The target was protein-L-isoaspartate O-methyltransferase from Bacillota.

Target sequence: MRSAGEKKLYRFFKNLDRSLFIDNEYKAYAHIDSALPIGHGQTISQPSLVYTMTLRLELNKELKVLEVGTGSGYQTAFLAEFAGEVYTVERIEELSIKAKQRLESLGYRNIFYKIGDGSMGWQEHQPFDRIIVTAAAVRIPDPLLGQLKPGGKMIIPVGSRGIQNLLLINKDQNGRITSEALEPVLFVELKGSYGWSKDYDMENP

Starting nanobody, numbered sequentially along the chain: QVQLQESGGGLVQPGGSLRLSCAASGTIFFDKFVGWYRQAPGKERELVASIFEMSPPIYAESVEGRFTISRDNVKNTLYLQMNSLKPEDTAMYYCRDEYGESWGQGTQVTVSS

Modelled complex:
């Protein structure tokens, strides 16, 4: 039996029209439970995966959330519906501007937008109760671990180009990190200083 | 840079079959997001079929049940099997790397008696 919070999430999931977040030829296919291309080498996430990632973050209206990879704004809407404040970072300016327009049209007023390198988090607003990353990293970016509160949770895809696992990261009250592999996934590559395009081990962040 | 080359087009009678191929050079990308598009004379380019690693293929309604998209990751080649062809399927067919947004040169399919 689902909890009251889980039932609210499921109703929101069933009622949010993903086509509102797609402007290309794939808009007509928005009801299919699949990732879809949205341009700029990016995708809008599979709806059932967005539901699972939101559920496992255990959101409530007192929480401050960092989203790395605004993308279409589809995941962002879920965060804004169930969290207190959402700080979302998008590398690609056109995507950020369009996501903001969509989310404001839906009435969300608790979202803060940055165009920039999401692999570095958003230092000015740290720490965060929850972090969600919607692009795959080779390893967990150190800045994101540092910006996660004790007692916080992070969801991040980690792995190689063809083989990734969605990880749930918990930081306990003593700052110790544990992880749980949730499921295999295939997200677009995380770009940035601590992403795939950067040799992190050679440059010592 | 990825280069895409379509082949397998031609003239066919209604009800016939053709198999299109798209060979890619450069990085291996057909294990991710790839698709077939077509453009009939005087019309906009439209999606025909696409394939994503984690999902069933997507087909335009007009071709569903008649066309099958597939790929061979060893040969780095995308295929479109076209059965029960109709005059409405006459178009230039293009493959596309949705991730890199690269297009092929196209291969002509003409369905007429």
């Amino acid at each position: 039996m689902r909890s009251a919070g889980e039932k609210k999430l499921y109703r929101f999931f069933k009622n949010l029209d993903r086509s509102l977040f797609i402007d290309n030829e794939y808009k007509a296919y928005a009801h299919i439970d699949s990732a879809l291309p949205i341009g700029h080498g990016q995708t809008i996430s599979q709806p059932s995966l967005v539901y699972t990632m939101t559920l496992r973050l255990e959101l409530n209206k007192e929480l401050k959330v960092l989203e790395v990879g605004t993308g279409s704004g589809y995941q962002t809407a879920f965060l804004a519906e169930f969290a207190g404040e959402v700080y979302t970072v998008e590398r690609i300016e056109e995507l950020s501007i369009k996501a903001k327009q969509r989310l404001e049209s839906l009435g969300y007023r608790n979202i803060f937008y940055k165009i920039g390198d999401g692999s570095m988090g958003w230092q000015e607003h740290q720490p965060f109760d929850r972090i969600i990353v919607t692009a795959a990293a080779v390893r967990i970016p150190d800045p994101l671990l540092g910006q996660l509160k004790p007692g916080g949770k992070m969801i991040i895809p980690v792995g190689s180009r063809g083989i990734q696992n969605l990880l749930l990261i918990n930081k306990d009250q003593n700052g110790r990190i544990t992880s749980e592999a949730l499921e295999p996934v295939l997200f677009v590559e995380l770009k940035g200083s601590y992403g795939w395009s950067k040799d992190y081990d050679m440059e010592n962040p | 840079q990825v280069q895409l080359q379509e082949s397998g087009g031609g003239l066919v009678q209604p009800g016939g079959s053709l198999r299109l191929s798209c060979a890619a050079s450069g990085t291996i990308f057909f294990d991710k997001f790839v698709g077939w598009y077509r453009q009939a004379p005087g019309k906009e380019r439209e999606l025909v079929a696409s394939i994503f690693e984690m999902s069933p293929p997507i087909y335009a309604e007009s071709v569903e049940g008649r066309f099958t998209i597939s790929r061979d990751n060893v040969k780095n080649t995308l295929y479109l099997q076209m059965n029960s062809l109709k005059p409405e399927d006459t178009a230039m067919y293009y493959c596309r790397d949705e991730y890199g947004e690269s297009w092929g040169q196209g291969t002509q399919v003409t369905v007429s008696s």

All structures and effects on binding are estimates from structure prediction, and none was measured.

In the first step, p.Phe52Val + p.Glu98Gln left predicted binding essentially unchanged. In CDR2, Phe52 had packed against target Tyr26 and Pro37, whereas the smaller valine met target Ala35. In CDR3, Glu98 had contacted the same two residues, hydrogen bonding to the tyrosine, while glutamine only grazed target Gly41. The pose shifted, and the contacts did not explain why these losses were tolerated. The starting design remained the parent.

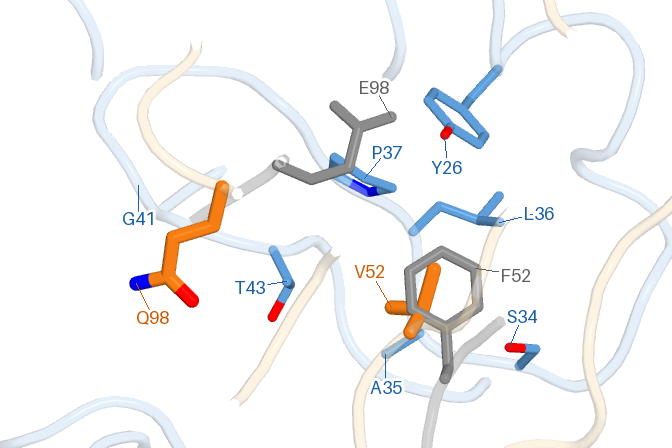
p.Phe52Val + p.Glu98Gln with target Tyr26, Ala35, Pro37 and Gly41; old side chains are gray, new ones orange and target residues blue. Each close-up shows one of several predicted models, with close polar atoms joined by dashes; the text follows the consensus of the predictions, so the two can differ.

The CDR2 combination p.Phe52Leu + p.Met54Tyr + p.Pro56Arg was predicted to be advantageous and became the parent. Leu52 packed on target Leu186 instead of Tyr26 and Pro37. Tyr54 kept methionine's contact with target Leu186 and added Ile163, while position 56 had no stable partner before or after. Binder Phe30 and Asp31 also reached target Gly162 and Arg161, respectively. Broader coverage of this region may have helped, although no single mutation could be credited.

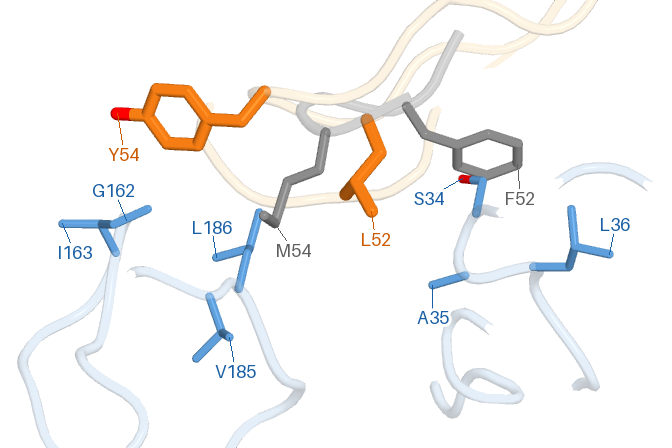
p.Phe52Leu + p.Met54Tyr with target Gly162, Ile163 and Leu186.

With p.Lys32His + p.Gly100Thr, predicted binding improved, and both were carried forward. Lys32 in CDR1 had placed a positive charge beside target Arg161; the largely neutral histidine hydrogen bonded to it instead. Position 100 in CDR3 made no lasting contact as either residue. Relief of repulsion was a plausible cause, though it was not isolated.

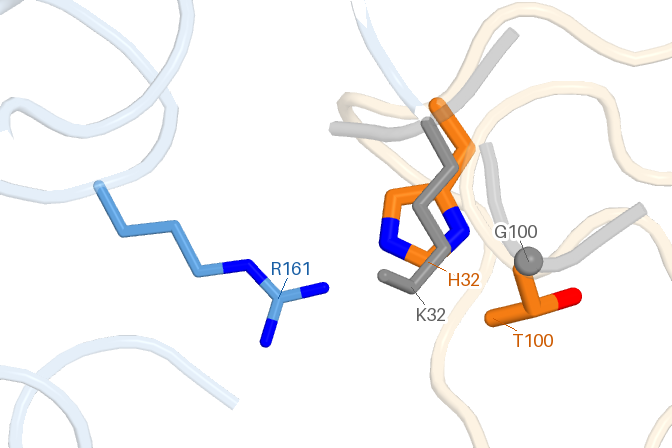
p.Lys32His + p.Gly100Thr with target Arg161.

The pair p.Asp31Asn + p.Ile58Val was predicted to be strongly damaging and was discarded. Asp31 in CDR1 had formed a salt bridge with target Arg161 and a hydrogen bond to the Gly162 backbone. Neutral asparagine lost both, bonding to the Arg161 backbone instead. In CDR2, Ile58 had packed on target Tyr26, Tyr29 and Ile32, but valine reached only Tyr29. Either loss could have contributed.

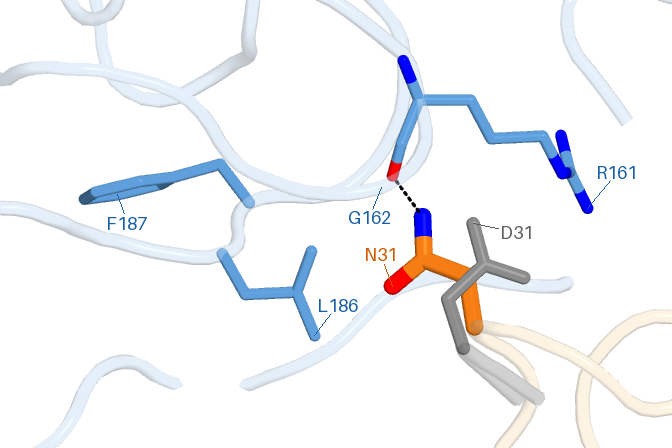
p.Asp31Asn with target Arg161, Gly162 and Leu186.

On its own, p.Pro57Lys improved predicted binding and entered the parent. Neither residue at this CDR2 position held a steady target contact. However, binder Glu53 gained packing and a backbone hydrogen bond at target Ala35, and Phe33 gained target Thr43, while Ile28 and Phe30 lost contacts around target Arg161. Removing the rigid proline may have let the loop settle differently.

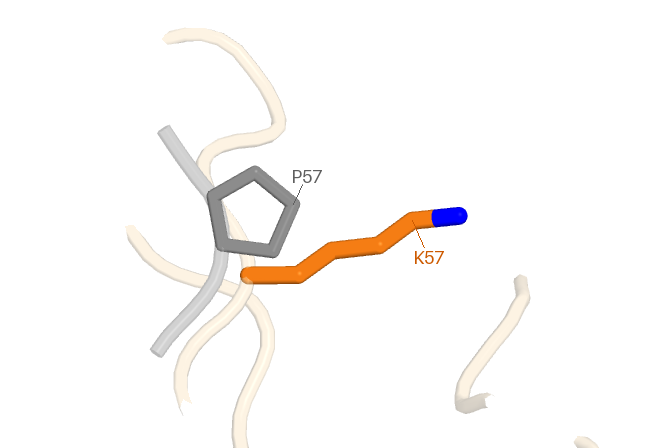
p.Pro57Lys, with no target residue near enough to draw.

Predicted binding fell sharply with p.Leu52Asn + p.Ile58Phe, and the parent was kept. Leu52, which now packed on target Leu36, gave way to a polar residue that hydrogen bonded to target Ser34. Phe58 retained target Tyr29 and Ile32 but exchanged Tyr26 for Leu36. Binder Phe33 also lost target Ala35 and Thr43. The new bond apparently did not compensate for the disturbed packing.

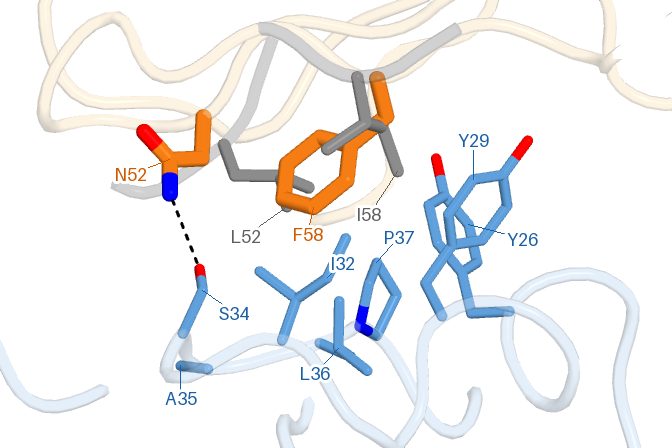
p.Leu52Asn + p.Ile58Phe with target Tyr26, Tyr29, Ile32, Ser34 and Leu36.

At the same positions, p.Leu52Ser + p.Ile58Tyr was predicted to be severely damaging and was dropped. The complex could not be placed reliably, so no new contacts could be assigned. As in the previous step, a polar residue at 52 and a bulky ring at 58 had replaced aliphatic side chains that rested on hydrophobic target surface.

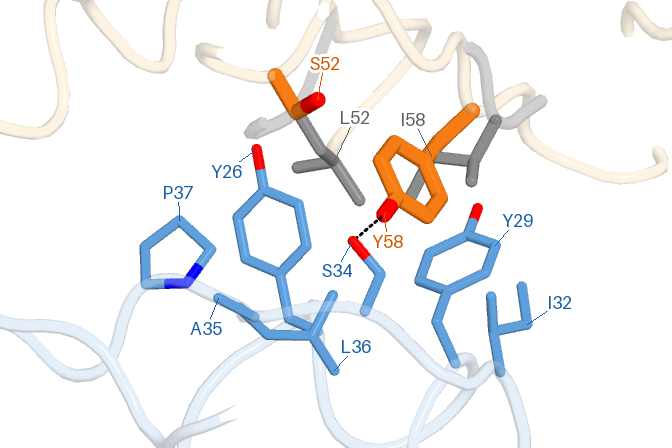
p.Leu52Ser + p.Ile58Tyr with target Tyr26, Tyr29, Ile32 and Leu36.

The combination p.Asp31Asn + p.Leu52Tyr + p.Tyr99Asn greatly reduced predicted binding and was not kept. Tyr52 bonded to the backbone of target Leu186 in place of leucine's packing on Leu36. In CDR3, Asn99 lost tyrosine's hydrogen bond to target Glu189, while position 31 was only marginally in contact before and after. The pose shifted and binder Glu53 and Tyr54 lost contacts, suggesting a rearranged CDR2.

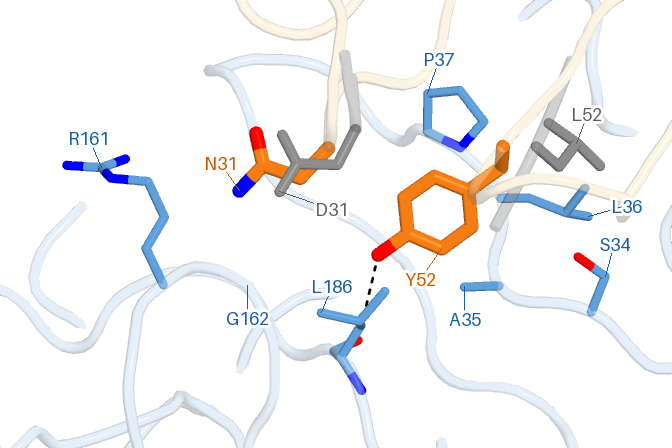
p.Leu52Tyr + p.Asp31Asn with target Leu36, Arg161 and Leu186.

The single mutation p.Tyr59Asn was predicted to be tolerated, and the parent stood. Both residues merely brushed target Tyr29, so the ring at this CDR2 position appeared to contribute little.

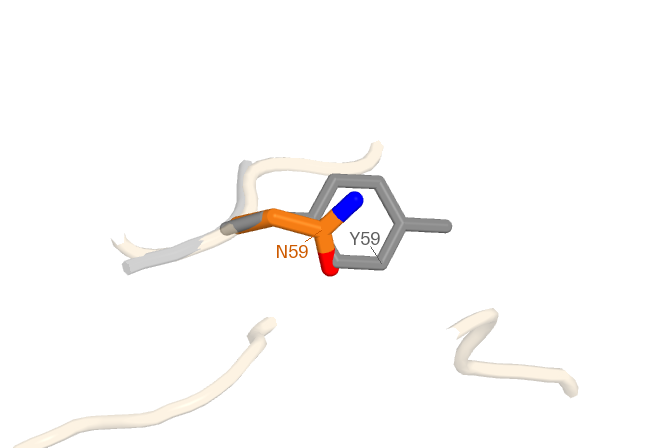
p.Tyr59Asn, with no target residue close enough to be shown.

Predicted binding was about the same with p.Phe33Tyr + p.Glu53Gln, which was not adopted. In CDR1, Tyr33 preserved phenylalanine's packing on target Ala35, Pro37 and Thr43, losing only Leu36, as suited a ring of similar size. Glu53 had hydrogen bonded to target Ser34 and the Ala35 backbone; glutamine instead packed on target Leu186 and bonded to its backbone.

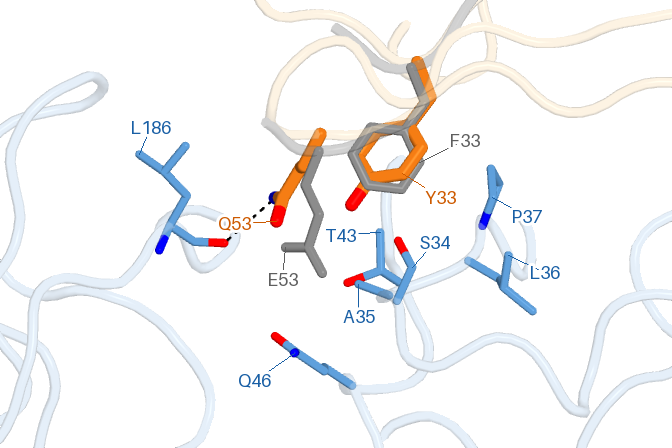
p.Phe33Tyr + p.Glu53Gln with target Ser34, Ala35, Pro37, Thr43 and Leu186.

The pair p.Glu53Gln + p.Tyr99Asn was predicted to be advantageous and gave a new parent. Gln53 again traded target Ser34 and Ala35 for the Leu186 backbone, where its amide could donate a hydrogen bond to the carbonyl. Asn99 gave up the bond to target Glu189 and only skimmed Gly41. The contacts did not clearly explain the gain, and both mutations had appeared in combinations that brought none.

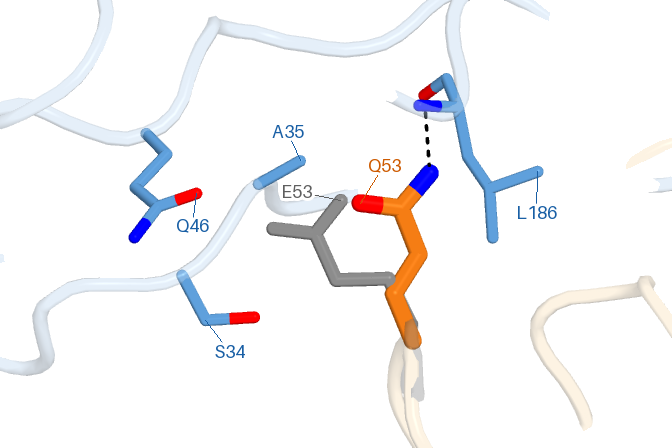
p.Glu53Gln with target Ser34, Ala35 and Leu186.

A large reduction in predicted binding followed p.Ile28Thr + p.Leu52Lys, which was rejected. Position 28 in CDR1 went from no stable contact to a faint one with target Arg161. Lys52 left target Leu36 to pack and hydrogen bond at Leu186, while binder Gln53 lost its own bond there and Glu98 lost its bond to target Tyr26. Lysine may have displaced its neighbor while vacating a hydrophobic site.

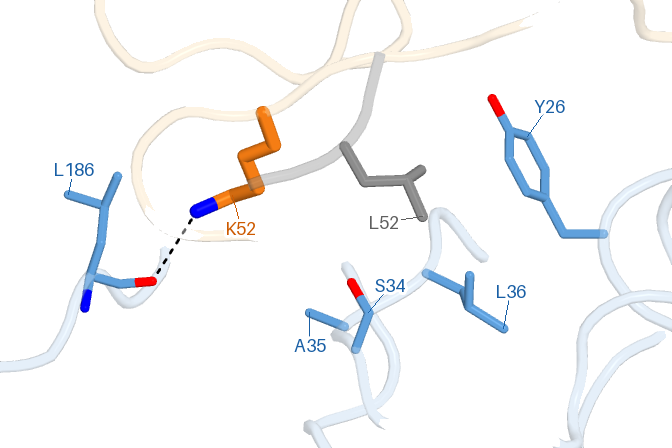
p.Leu52Lys with target Tyr26, Leu36 and Leu186.

The conservative pair p.Arg56Lys + p.Ile58Val left predicted binding unchanged and was not retained. Arg56 had come to pack on target Ile32, which lysine scarcely reached. Val58 kept target Tyr29 and exchanged Tyr26 for Ile32, while binder Leu52 picked up Tyr26. Valine was thus acceptable here, hinting that p.Asp31Asn had mattered more in the fourth step, although the parents differed.

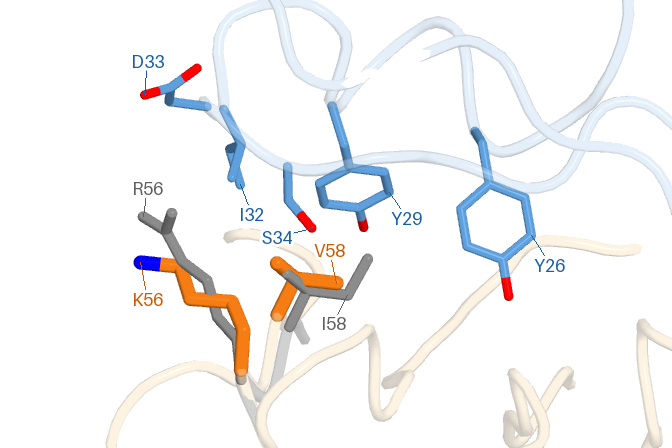
p.Ile58Val + p.Arg56Lys with target Tyr26, Tyr29 and Ile32.

Lengthening the acidic side chain with p.Asp31Glu was predicted to be tolerated, and the parent stayed. Both residues made only slight contact with target Arg161 and Gly162, and the negative charge near the arginine was preserved.

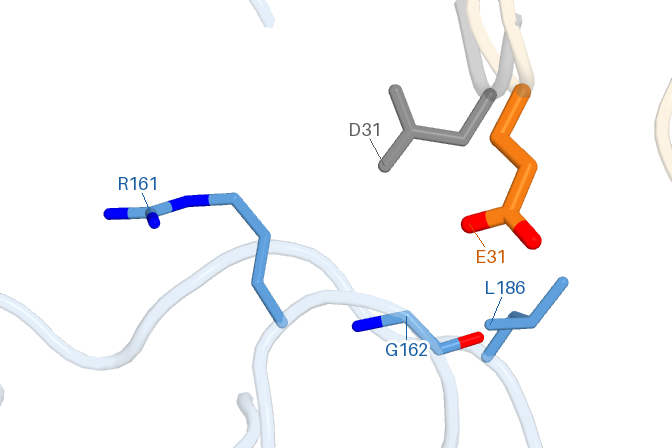
p.Asp31Glu with target Arg161 and Gly162.

The combination p.Asp31Tyr + p.Phe33Trp + p.Glu101Ala was predicted to be highly damaging and was set aside. Tyr31 packed on target Arg161, Gly162 and Leu186 and hydrogen bonded to the arginine. Trp33 kept phenylalanine's contacts, adding target Leu186 and a bond to the Ala35 backbone. In CDR3, Ala101 lost glutamate's bond to the backbone of target His40. That loss or the removal of two negative charges may have outweighed the added packing.

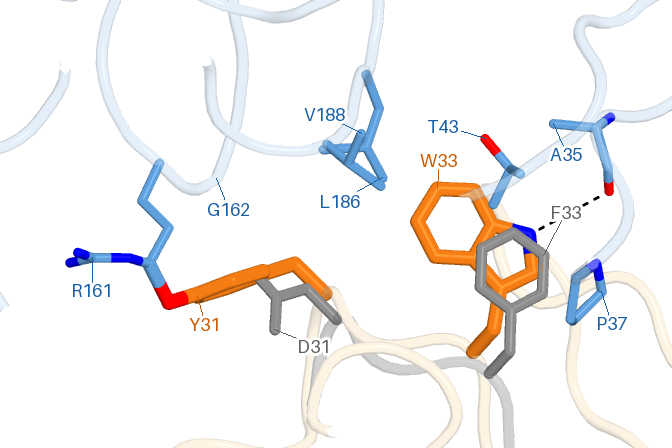
p.Phe33Trp + p.Asp31Tyr with target Ala35, Pro37, Thr43, Arg161 and Leu186.

Predicted binding was reduced by p.Ser50Asn + p.Tyr59Asn + p.Glu98Asn, so the parent was retained. Asn50 in CDR2 and Asn98 both preserved their predecessors' packing and hydrogen bonds at target Tyr26, and position 59 stayed peripheral. Framework Leu47 lost its contact with that tyrosine, but the contacts otherwise explained little. Since p.Tyr59Asn had been tolerated alone, the other two mutations were likelier causes.

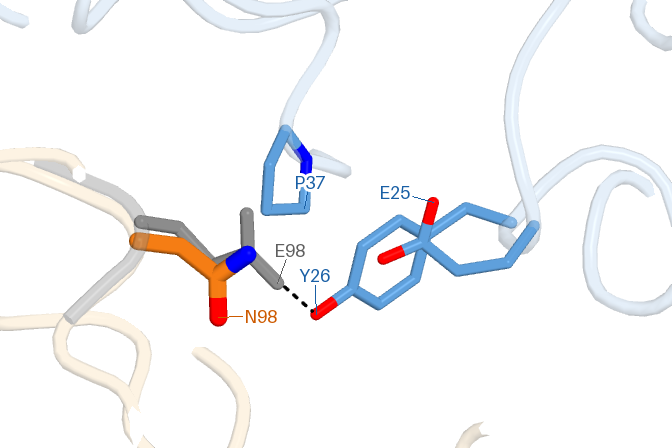
p.Glu98Asn with target Glu25, Tyr26 and Pro37.

Alone, p.Phe33Val was predicted to be damaging and was not carried forward. Phenylalanine had spanned target Ala35, Pro37 and Thr43, whereas valine reached only Pro37. Binder Arg56 gained a hydrogen bond to target Ser34, which apparently could not replace the ring's coverage.

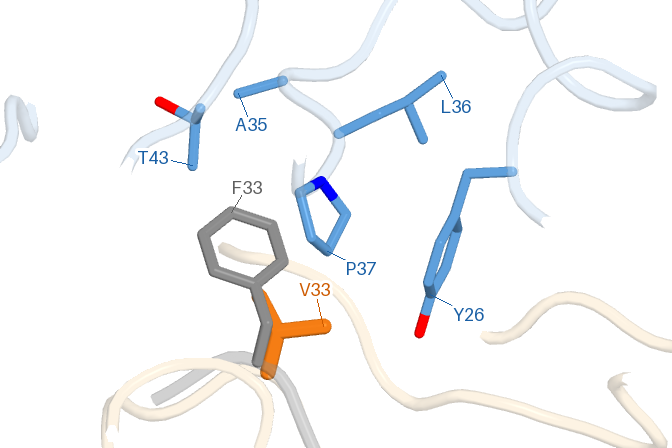
p.Phe33Val with target Ala35, Pro37 and Thr43.

The pair p.Phe33Leu + p.Tyr54Met reduced predicted binding and was discarded. Leu33, like valine, contacted only target Pro37, and Met54 lost tyrosine's packing on target Leu186. The result was consistent with a preference for a ring at 33, although both losses may have counted.

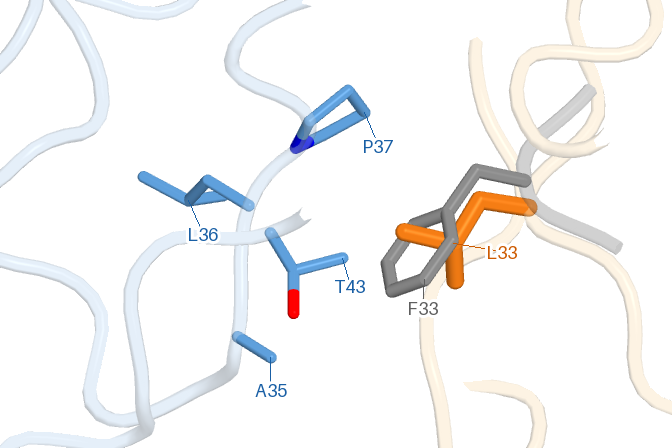
p.Phe33Leu with target Ala35, Pro37 and Thr43.

The best design came from the eleventh step and carried p.Lys32His + p.Phe52Leu + p.Glu53Gln + p.Met54Tyr + p.Pro56Arg + p.Pro57Lys + p.Tyr99Asn + p.Gly100Thr. Its predicted binding was greatly improved over the start, and its interface was modelled with confidence.

Final sequence: QVQLQESGGGLVQPGGSLRLSCAASGTIFFDHFVGWYRQAPGKERELVASILQYSRKIYAESVEGRFTISRDNVKNTLYLQMNSLKPEDTAMYYCRDENTESWGQGTQVTVSS

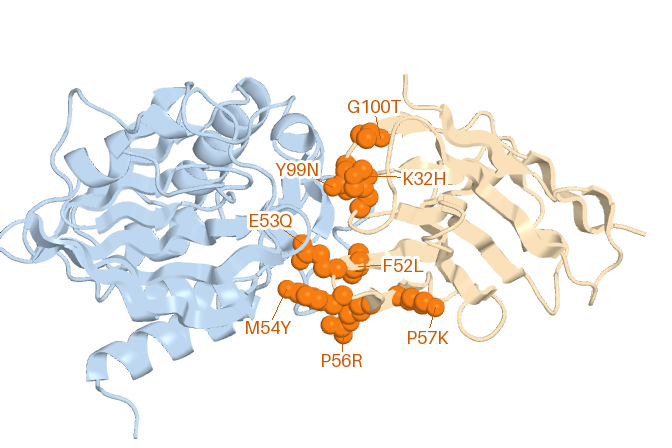
The final complex, with the target pale blue, the binder pale orange and side chains that differ from the start as orange spheres.

Overall, the predictions favored phenylalanine or tyrosine at binder position 33, covering target Ala35, Pro37 and Thr43, and leucine at 52 against target Leu36. Target Tyr26 and Tyr29 were best met by Leu47 and isoleucine or valine at 58, with Ser50 and Glu98 hydrogen bonding to Tyr26. Gln53 and Tyr54 engaged target Leu186, and Glu101 bonded to the target His40 backbone. Near target Arg161, the favored designs had an acidic residue at 31 and histidine rather than lysine at 32. Lysine was preferred to proline at 57, despite making no steady contact.

The predictions argued against aliphatic residues at 33, polar or charged residues at 52, aromatic rings at 58 and loss of the charge at 31. Most of these preferences were inferred from combined mutations, with those at 33 and 57 supported most directly.